# Maturing a Nanobody Against the Toxin RelE

The target is RelE, the toxin half of a bacterial toxin–antitoxin pair. The binder is a nanobody, a single antibody domain that reaches its target mainly through three loops, CDR1, CDR2 and CDR3. Structures and outcomes alike are computed by a prediction model; nobody has measured binding.

Target sequence: MSRWRIEFDDRAAKQFRRLGVVDQKRVRSFLDDRVLQSDDPRVLGKSLSGPMAGLWRYRVGDLRIVVRIEHDVLVVYVVAIDDRSRVYR

Starting nanobody sequence: QVQLVESGGGLVQAGDSLRLSCAASGRTFDLIAMGWFRQAPGKERERVASILVRFGTTDYADSVKGRFTISRDNAKRTLYLQMNTLKPEDTAVYYCAAFTYDMLDYWGQGTQVTVSS

Here is the predicted structure of the unmutated complex.
Amino acid sequence: MSRWRIEFDDRAAKQFRRLGVVDQKRVRSFLDDRVLQSDDPRVLGKSLSGPMAGLWRYRVGDLRIVVRIEHDVLVVYVVAIDDRSRVYR
Amino acid sequence: QVQLVESGGGLVQAGDSLRLSCAASGRTFDLIAMGWFRQAPGKERERVASILVRFGTTDYADSVKGRFTISRDNAKRTLYLQMNTLKPEDTAVYYCAAFTYDMLDYWGQGTQVTVSS
């Protein structure tokens, strides 16, 4: 049984719902099969620096999943989902 | 767009305190993080302190831990840096910065802090 839970910020949930079905499945699969199965969800990502220090980033295809990892309540809190394929729009 | 305007810099003596302010305007509801950076002559810009807007989580450079405190007034959309026990090494131009959920960054023009011994 995983000790960790996934929670979404309202903005991240909105970003998730705007993804295509394939990308939604990729994101859910990564979170459920990789992040929740990890003893330490930080090992699957990279820490952010600068003003966003304290957040972490996962990469799933062209998507970046920005998270806050809440150790005291064992929650991976999804803050944002960024689609790099839209960089020049 | 987000506009950031710093104030509160000046010339002080070592050991003094100073409080910097950063007024944020524009589309400030989409901010994920804010921070203070500084740049001394001939050096690269360095992060001094940062705050995650929604979580209130703060982080500090080792050189300022215990002396500086970052805070934010949500109602006024203003970021503060309380700088206590200032040292000559703290002399720099201090910049306010903000980051959005769309991963855009915005910077102020900077405010000079000079600490004389």
């Amino acid at each position: 049984m995983s000790r960790w839970r996934i929670e979404f910020d309202d903005r991240a949930a909105k970003q998730f719902r705007r993804l295509g079905v394939v990308d939604q499945k990729r994101v859910r699969s990564f979170l459920d099969d990789r992040v929740l199965q990890s003893d330490d969800p930080r090992v699957l990502g990279k820490s952010l620096s600068g003003p966003m220090a304290g957040l972490w980033r996962y990469r799933v295809g062209d998507l970046r999943i920005v998270v806050r990892i809440e150790h005291d309540v064992l929650v991976v809190y999804v803050v944002a989902i960024d689609d790099r394929s839209r960089v020049y729009r | 767009q987000v506009q950031l305007v710093e104030s509160g810099g000046g010339l002080v003596q070592a050991g003094d305190s100073l409080r910097l302010s950063c007024a944020a305007s524009g589309r400030t509801f989409d901010l994920i993080a804010m921070g203070w950076f500084r740049q001394a002559p001939g050096k690269e810009r360095e992060r001094v302190a940062s705050i995650l807007v929604r979580f209130g989580t703060t982080d500090y450079a080792d050189s300022v831990k215990g002396r500086f405190t970052i805070s934010r007034d949500n109602a006024k959309r203003t970021l503060y840096l309380q700088m206590n026990t200032l040292k000559p090494e703290d002399t720099a131009v201090y910049y306010c910065a903000a980051f959005t959920y769309d991963m855009l960054d915005y910077w102020g023009q900077g405010t000079q802090v000079t600490v004389s011994s």

Residues are numbered sequentially along each chain, so the nanobody numbers do not follow an antibody scheme.

In the starting model, the nanobody sits over a greasy loop of the target, Gly50 to Leu55, and the neighboring strands. From CDR1, Ile32 touches target Met52, Leu55 and Val79, while Asp30 forms a salt bridge with target Arg11. From CDR2, Leu52 and Phe55 cover nonpolar surface, and Arg54 pairs with target Asp9. From CDR3, Phe99 lies against target Pro51 and Met52, and Met103 against Val66 and Asp82. The surface is therefore mixed: nonpolar patches with charged residues between them.

This design is the first reference. Each mutant is built on the current reference and replaces it only if it comes out ahead in the prediction.

Mutant 1 carries M103F, in CDR3. It comes out ahead of the reference in the prediction and becomes the new one. Met103 touches target Val66 and Asp82; Phe103 keeps both and adds Met52. A likely reason is that the broad aromatic ring covers more of this largely nonpolar patch than the slimmer methionine does.

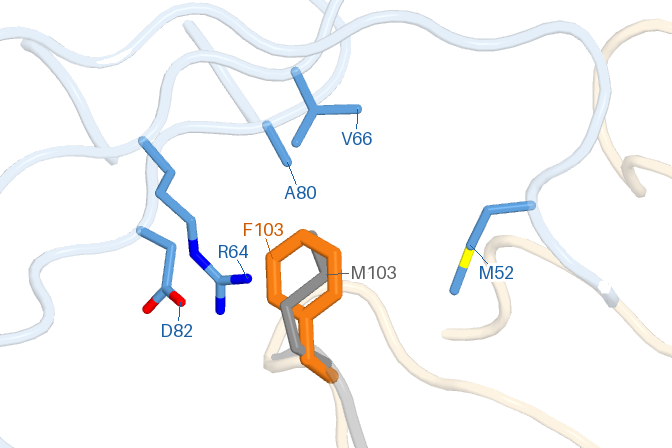
Close-up of M103F, with the old side chain gray, the new one orange, and target residues Met52, Arg64, Val66, Ala80 and Asp82 blue. Each close-up shows one of several predicted models, with close polar atoms joined by dashes; only those that persist from model to model count as bonds in the text.

Mutant 2 carries D105M, near the end of CDR3. The prediction puts it behind, so the reference stays. Asp105 has no steady partner on the target, whereas Met105 gains target Pro51. Elsewhere, Ile32 loses Leu55 and Val79, and Arg47 loses Pro51. The new contact may simply cost more than it brings, since a nonpolar side chain is gained here while others lose their hold.

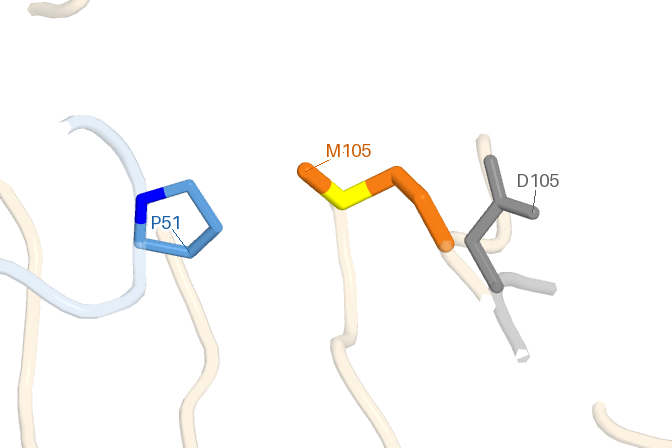
Close-up of D105M beside target residue Pro51.

Mutant 3 carries D30S and A33Y in CDR1 and F55R in CDR2. It comes out ahead and takes over as the reference. The nanobody also shifts on the target. Ser30 gives up the salt bridge with Arg11. Tyr33 reaches Met52, Ala53 and Leu55, and its side chain hydrogen-bonds to the backbone of Ala53, where Ala33 made only slight contact. Arg55 leaves the Arg68, Tyr77 and Val79 surface used by Phe55 and forms salt bridges with Glu7 and Glu70, still touching Tyr77. Opposite charges plausibly favor arginine here, but the three mutations arrive together and none can claim the gain.

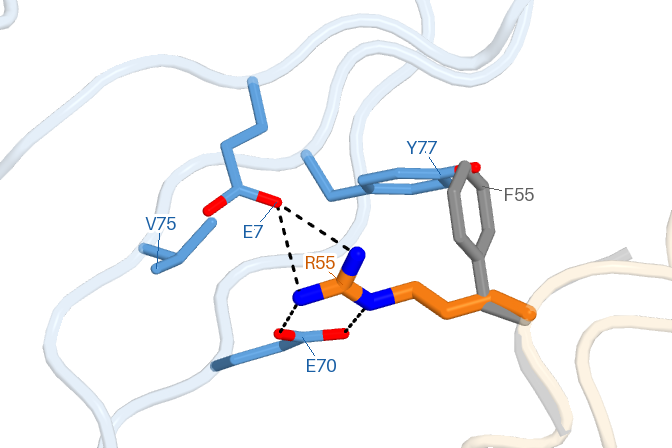
Close-up of F55R, with the old nanobody laid onto the new pose and target residues Glu7, Glu70, Val75 and Tyr77 shown.

Mutant 4 carries R54G in CDR2 with L104G and D105M in CDR3. In the prediction it moves ahead, and it becomes the reference. In the shifted pose, Arg54 pairs with target Asp10 but also lies near the like-charged Arg11; Gly54 has neither interaction. Position 104 has no steady contact before or after. Met105 keeps Pro51 and adds Met52. Relief from the repulsion at Arg11 may help, though the mutations are not separated. D105M fell behind when tested alone on an earlier reference, so its effect may depend on its surroundings.

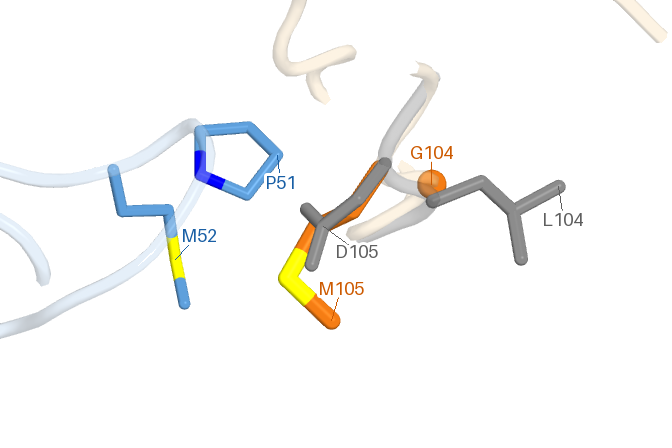
Close-up of D105M and L104G near target residues Pro51 and Met52.

Mutant 5 carries F29D in CDR1 and T57S in CDR2. It too comes out ahead, and the reference moves on again. The listed contacts scarcely change: residue 29 still hydrogen-bonds through its backbone to target Arg11, and residue 57 still hydrogen-bonds to Glu70. An acidic side chain near Arg11 could be favorable, but no salt bridge appears in the model, so the contacts leave the gain largely unexplained.

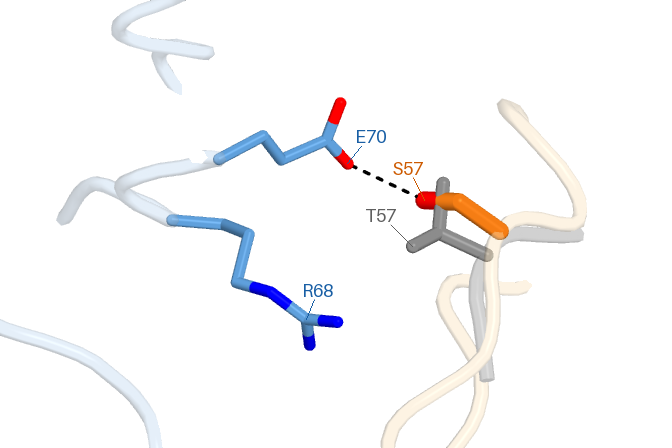
Close-up of T57S near target residues Arg68 and Glu70.

Mutant 6 carries Y33S, a single mutation in CDR1. It falls far behind in the prediction, and the reference is kept. Tyr33 rests against target Met52 and Leu55 and hydrogen-bonds to the backbone of Ala53. Ser33 only grazes Pro51 and Leu55. Further away, Tyr101 loses its backbone hydrogen bond to Gln15, and Phe103 loses Ile81. Serine is probably too small to fill the space that tyrosine occupies over the loop.

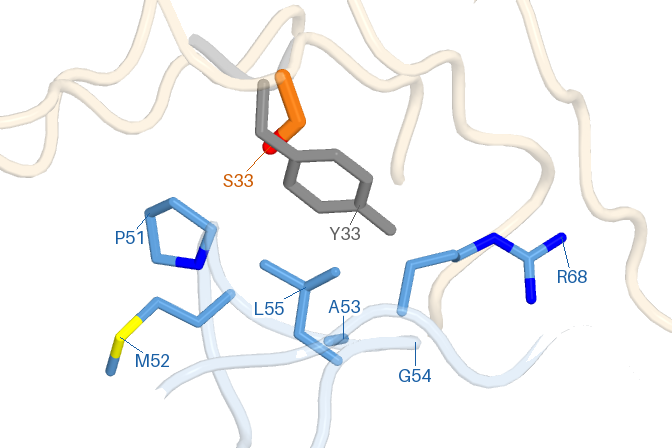
Close-up of Y33S near target residues Pro51, Met52, Ala53, Gly54, Leu55 and Arg68.

Mutant 7 carries V53T, in CDR2. It comes out about level with the reference, which therefore stays. Val53 has no steady partner on the target; Thr53 gains a hydrogen bond to Arg11, and Ile32 also comes to touch Arg11. An extra polar contact at the surface may be offset by the cost of pulling both partners away from water.

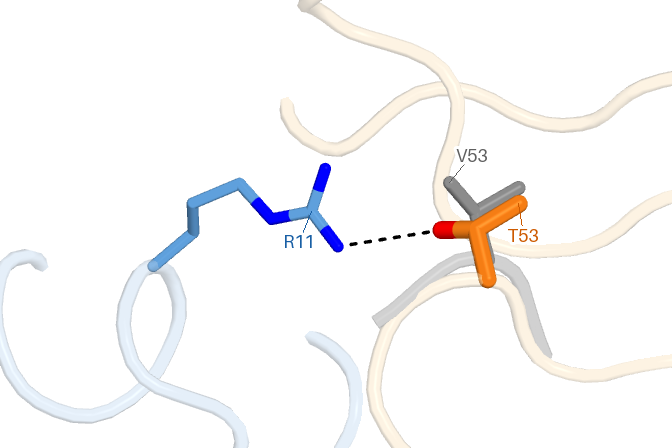
Close-up of V53T beside target residue Arg11.

Mutant 8 carries S50G in CDR2 and M105I in CDR3. The prediction places it far behind, leaving the reference in place. Position 50 has no steady contact either way. Ile105 keeps Pro51 but loses Met52, and Tyr33 loses Met52 as well. The shorter, branched isoleucine may reach this patch less well than methionine, yet the size of the drop is more than these contacts explain, and the two mutations are not separated.

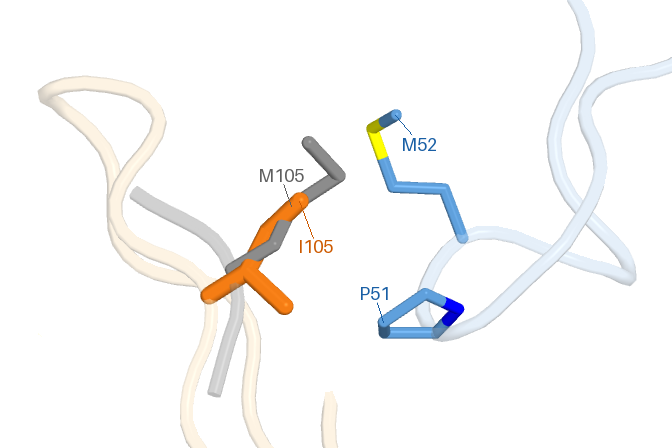
Close-up of M105I near target residues Pro51 and Met52.

Mutant 9 carries I32A, in CDR1. It comes out ahead and becomes the reference. Ile32 touches target Val79, a contact that Ala32 almost gives up. In exchange, Arg55 gains a backbone hydrogen bond to Tyr77, Tyr101 gains a hydrogen bond to Asp9, and Phe99 trades Leu55 for Ala80. The smaller side chain may leave room for its neighbors to settle into better contacts.

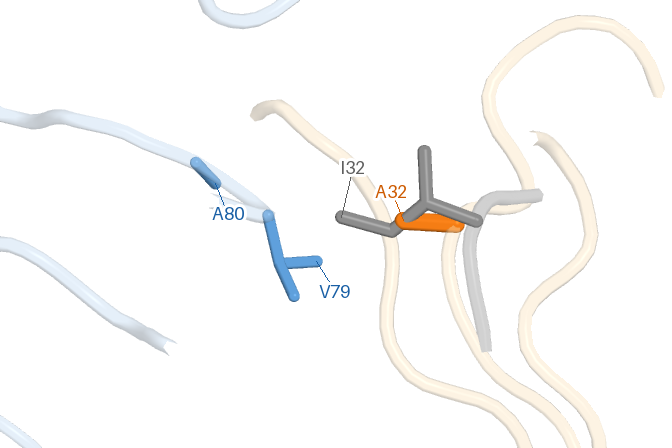
Close-up of I32A near target residues Val79 and Ala80.

Mutant 10 carries Y33D in CDR1 with G54S and S57I in CDR2. It comes out behind, so nothing is carried forward. Asp33 gains a salt bridge with Arg68 and keeps Leu55, but loses Met52 and the hydrogen bond to Ala53. Ser54 gains hydrogen bonds to Asp9 and Tyr77. Ile57 touches Glu70 but no longer hydrogen-bonds to it, and Arg55 loses its salt bridge with Glu70. One plausible cost is placing a nonpolar side chain against a charged glutamate, though the three mutations share the result.

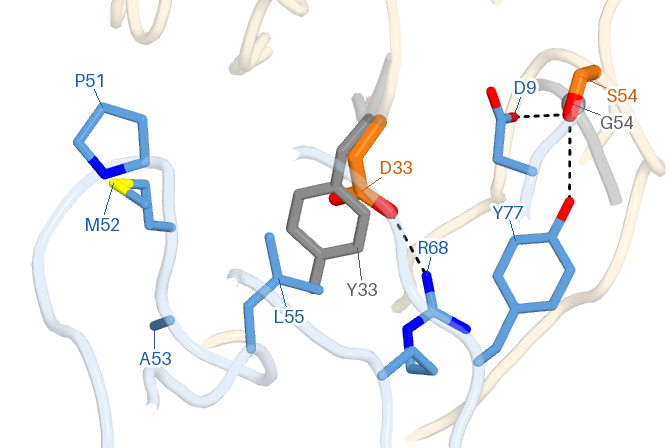
Close-up of Y33D and G54S near target residues Asp9, Pro51, Met52, Ala53, Leu55, Arg68 and Tyr77.

Mutant 11 carries L52M in CDR2 with A97T and A98P at the start of CDR3. It lands far behind in the prediction, and the reference holds. Met52 of the nanobody still touches target Arg68 and Tyr77, and Thr97 still touches Pro51. Pro98 loses a marginal contact with Pro51, while Tyr33 loses Met52 and Phe37 loses Gly50. Proline is rigid and could disturb the base of the loop, but the mutations are not tested apart.

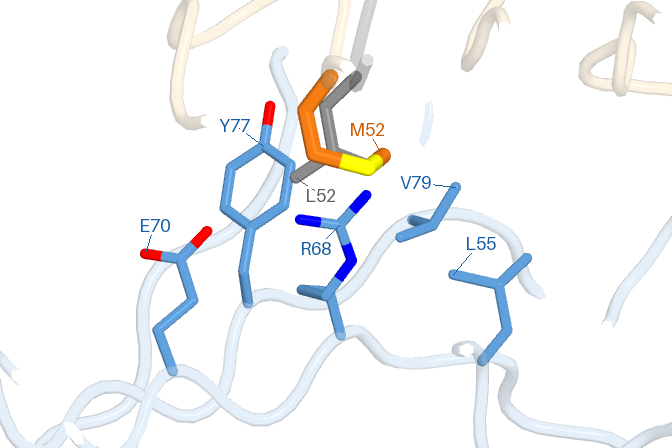
Close-up of L52M near target residues Leu55, Arg68, Glu70, Tyr77 and Val79.

Mutant 12 carries F99Y and F103H, both in CDR3. It finishes level with the reference, which is retained. Tyr99 keeps Met52 and Val66, loses Val79 and Ala80, and gains Leu55. His103 gives up most of Phe103's nonpolar contacts but keeps Asp82 and hydrogen-bonds to the backbone of Ile81. The new polar contact may make up for the lost nonpolar ones.

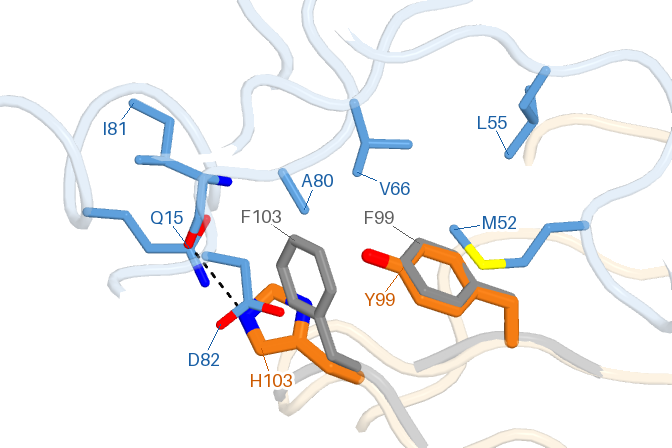
Close-up of F99Y and F103H near target residues Gln15, Met52, Leu55, Val66, Ala80, Ile81 and Asp82.

Mutant 13 carries Y33N alone, in CDR1. It comes out behind, and the reference remains. Asn33 keeps Leu55 and hydrogen-bonds to the backbone of Pro51 instead of Ala53, but loses Met52. Asp59 also loses its salt bridge with Arg68. Asparagine can still form a hydrogen bond, so what is missing is probably tyrosine's large aromatic surface.

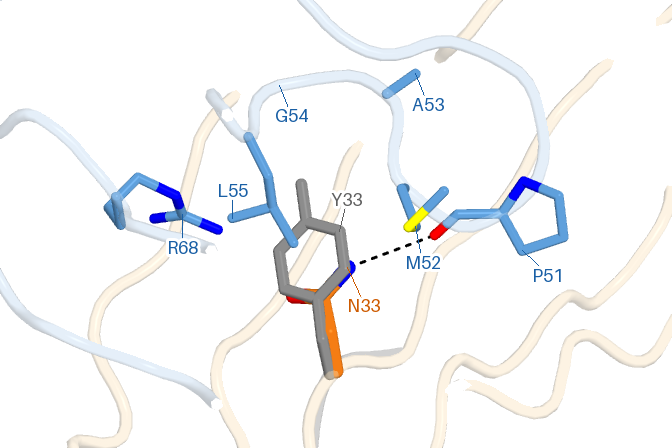
Close-up of Y33N near target residues Pro51, Met52, Ala53, Gly54, Leu55 and Arg68.

Mutant 14 carries Y33V in CDR1, G54S in CDR2 and M105D in CDR3. The prediction again ranks it behind, and the reference does not change. Val33 makes only fleeting contact with Pro51, Leu55 and Val79, and the hydrogen bond to Ala53 is gone. Ser54 adds nothing firm, and Asp105 keeps Pro51 but loses Met52. Valine is nonpolar but much smaller than tyrosine, which may explain part of the loss; the combination leaves the shares open.

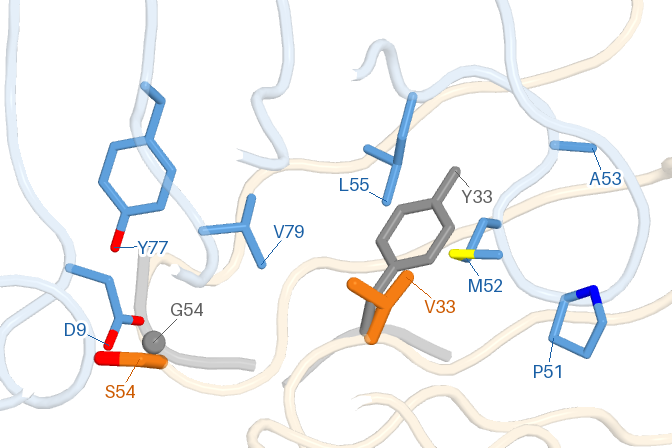
Close-up of Y33V and G54S near target residues Asp9, Pro51, Met52, Ala53, Leu55, Tyr77 and Val79.

Mutant 15 carries Y106P, at the end of CDR3. It comes out level, and the reference is unchanged. Tyr106 has only a marginal contact with Pro51, which Pro106 lacks, and Phe37 loses Ala53. With so little resting on this side chain, a small effect is unsurprising.

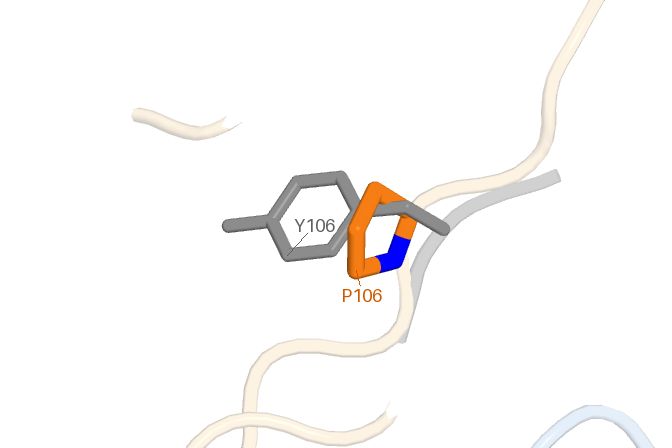
Close-up of Y106P, with no target residue close enough to be drawn.

Mutant 16 carries T100S, in CDR3. This one is also level with the reference, which stays. Neither threonine nor serine has a steady contact with the target, and the two are chemically similar, differing by one methyl group.

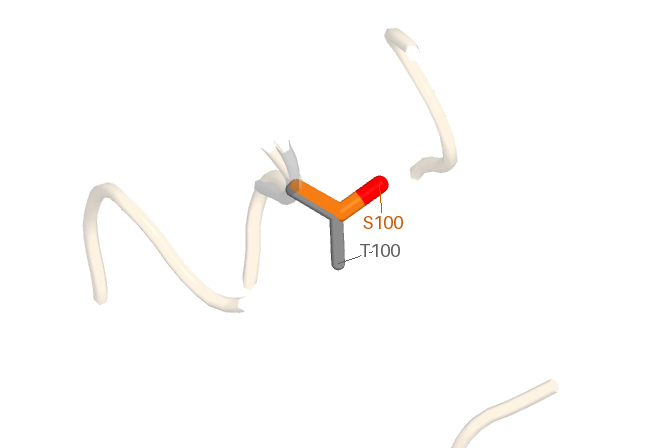
Close-up of T100S, with no target residue close enough to be drawn.

Mutant 17 carries M105D alone, in CDR3. It draws level without passing the reference. Asp105 keeps Pro51 and loses Met52. Position 105 lies at the edge of the nonpolar patch, where the loss of one contact may matter little.

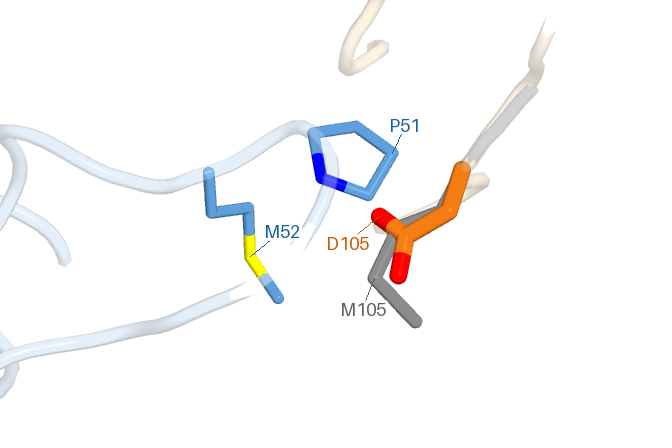
Close-up of M105D near target residues Pro51 and Met52.

The best design overall is therefore mutant 9. Relative to the start it carries F29D, D30S, I32A, A33Y, R54G, F55R, T57S, M103F, L104G and D105M, and it comes out far ahead of the starting nanobody in the prediction.

Final nanobody sequence: QVQLVESGGGLVQAGDSLRLSCAASGRTDSLAYMGWFRQAPGKERERVASILVGRGSTDYADSVKGRFTISRDNAKRTLYLQMNTLKPEDTAVYYCAAFTYDFGMYWGQGTQVTVSS

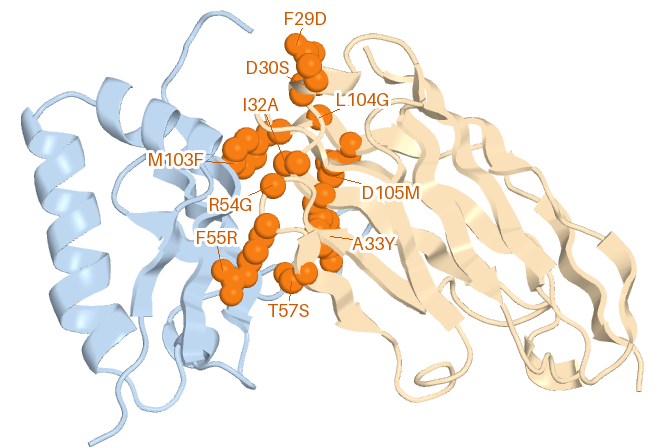
The whole final complex, with the target pale blue, the nanobody pale orange, and the side chains that differ from the start shown as orange spheres.

What does this target want from a binder? The clearest lesson is at nanobody position 33. The predictions favor tyrosine, which combines a broad ring over target Met52 and Leu55 with a hydrogen bond to the backbone of Ala53. Serine and asparagine fall behind on their own, and aspartate and valine do so in combinations. Neither a hydrogen bond nor a salt bridge alone seems to replace that mix.

At position 103, phenylalanine is favored over methionine against the patch around Val66, although histidine holds level when paired with F99Y. Position 99 also appears to suit an aromatic side chain. At position 55, arginine is well matched to target Glu7 and Glu70, but it arrived with other mutations, so its own share is unknown. Position 57 keeps a hydrogen bond to Glu70 with threonine or serine; isoleucine loses it, in a combination that falls behind.

At position 32, small is better than bulky: alanine beats isoleucine. Position 105 is more forgiving, since methionine and aspartate come out level in the final setting, while isoleucine was tried only alongside S50G, in a mutant that fell far behind. The single changes tried at 53, 100 and 106 make little difference.

The predictions advise against shrinking the side chain at 33, and urge caution with the untested parts of the L52M, A97T and A98P combination. They also show that a new contact is no guarantee of a better design: what the rest of the interface gives up counts as well.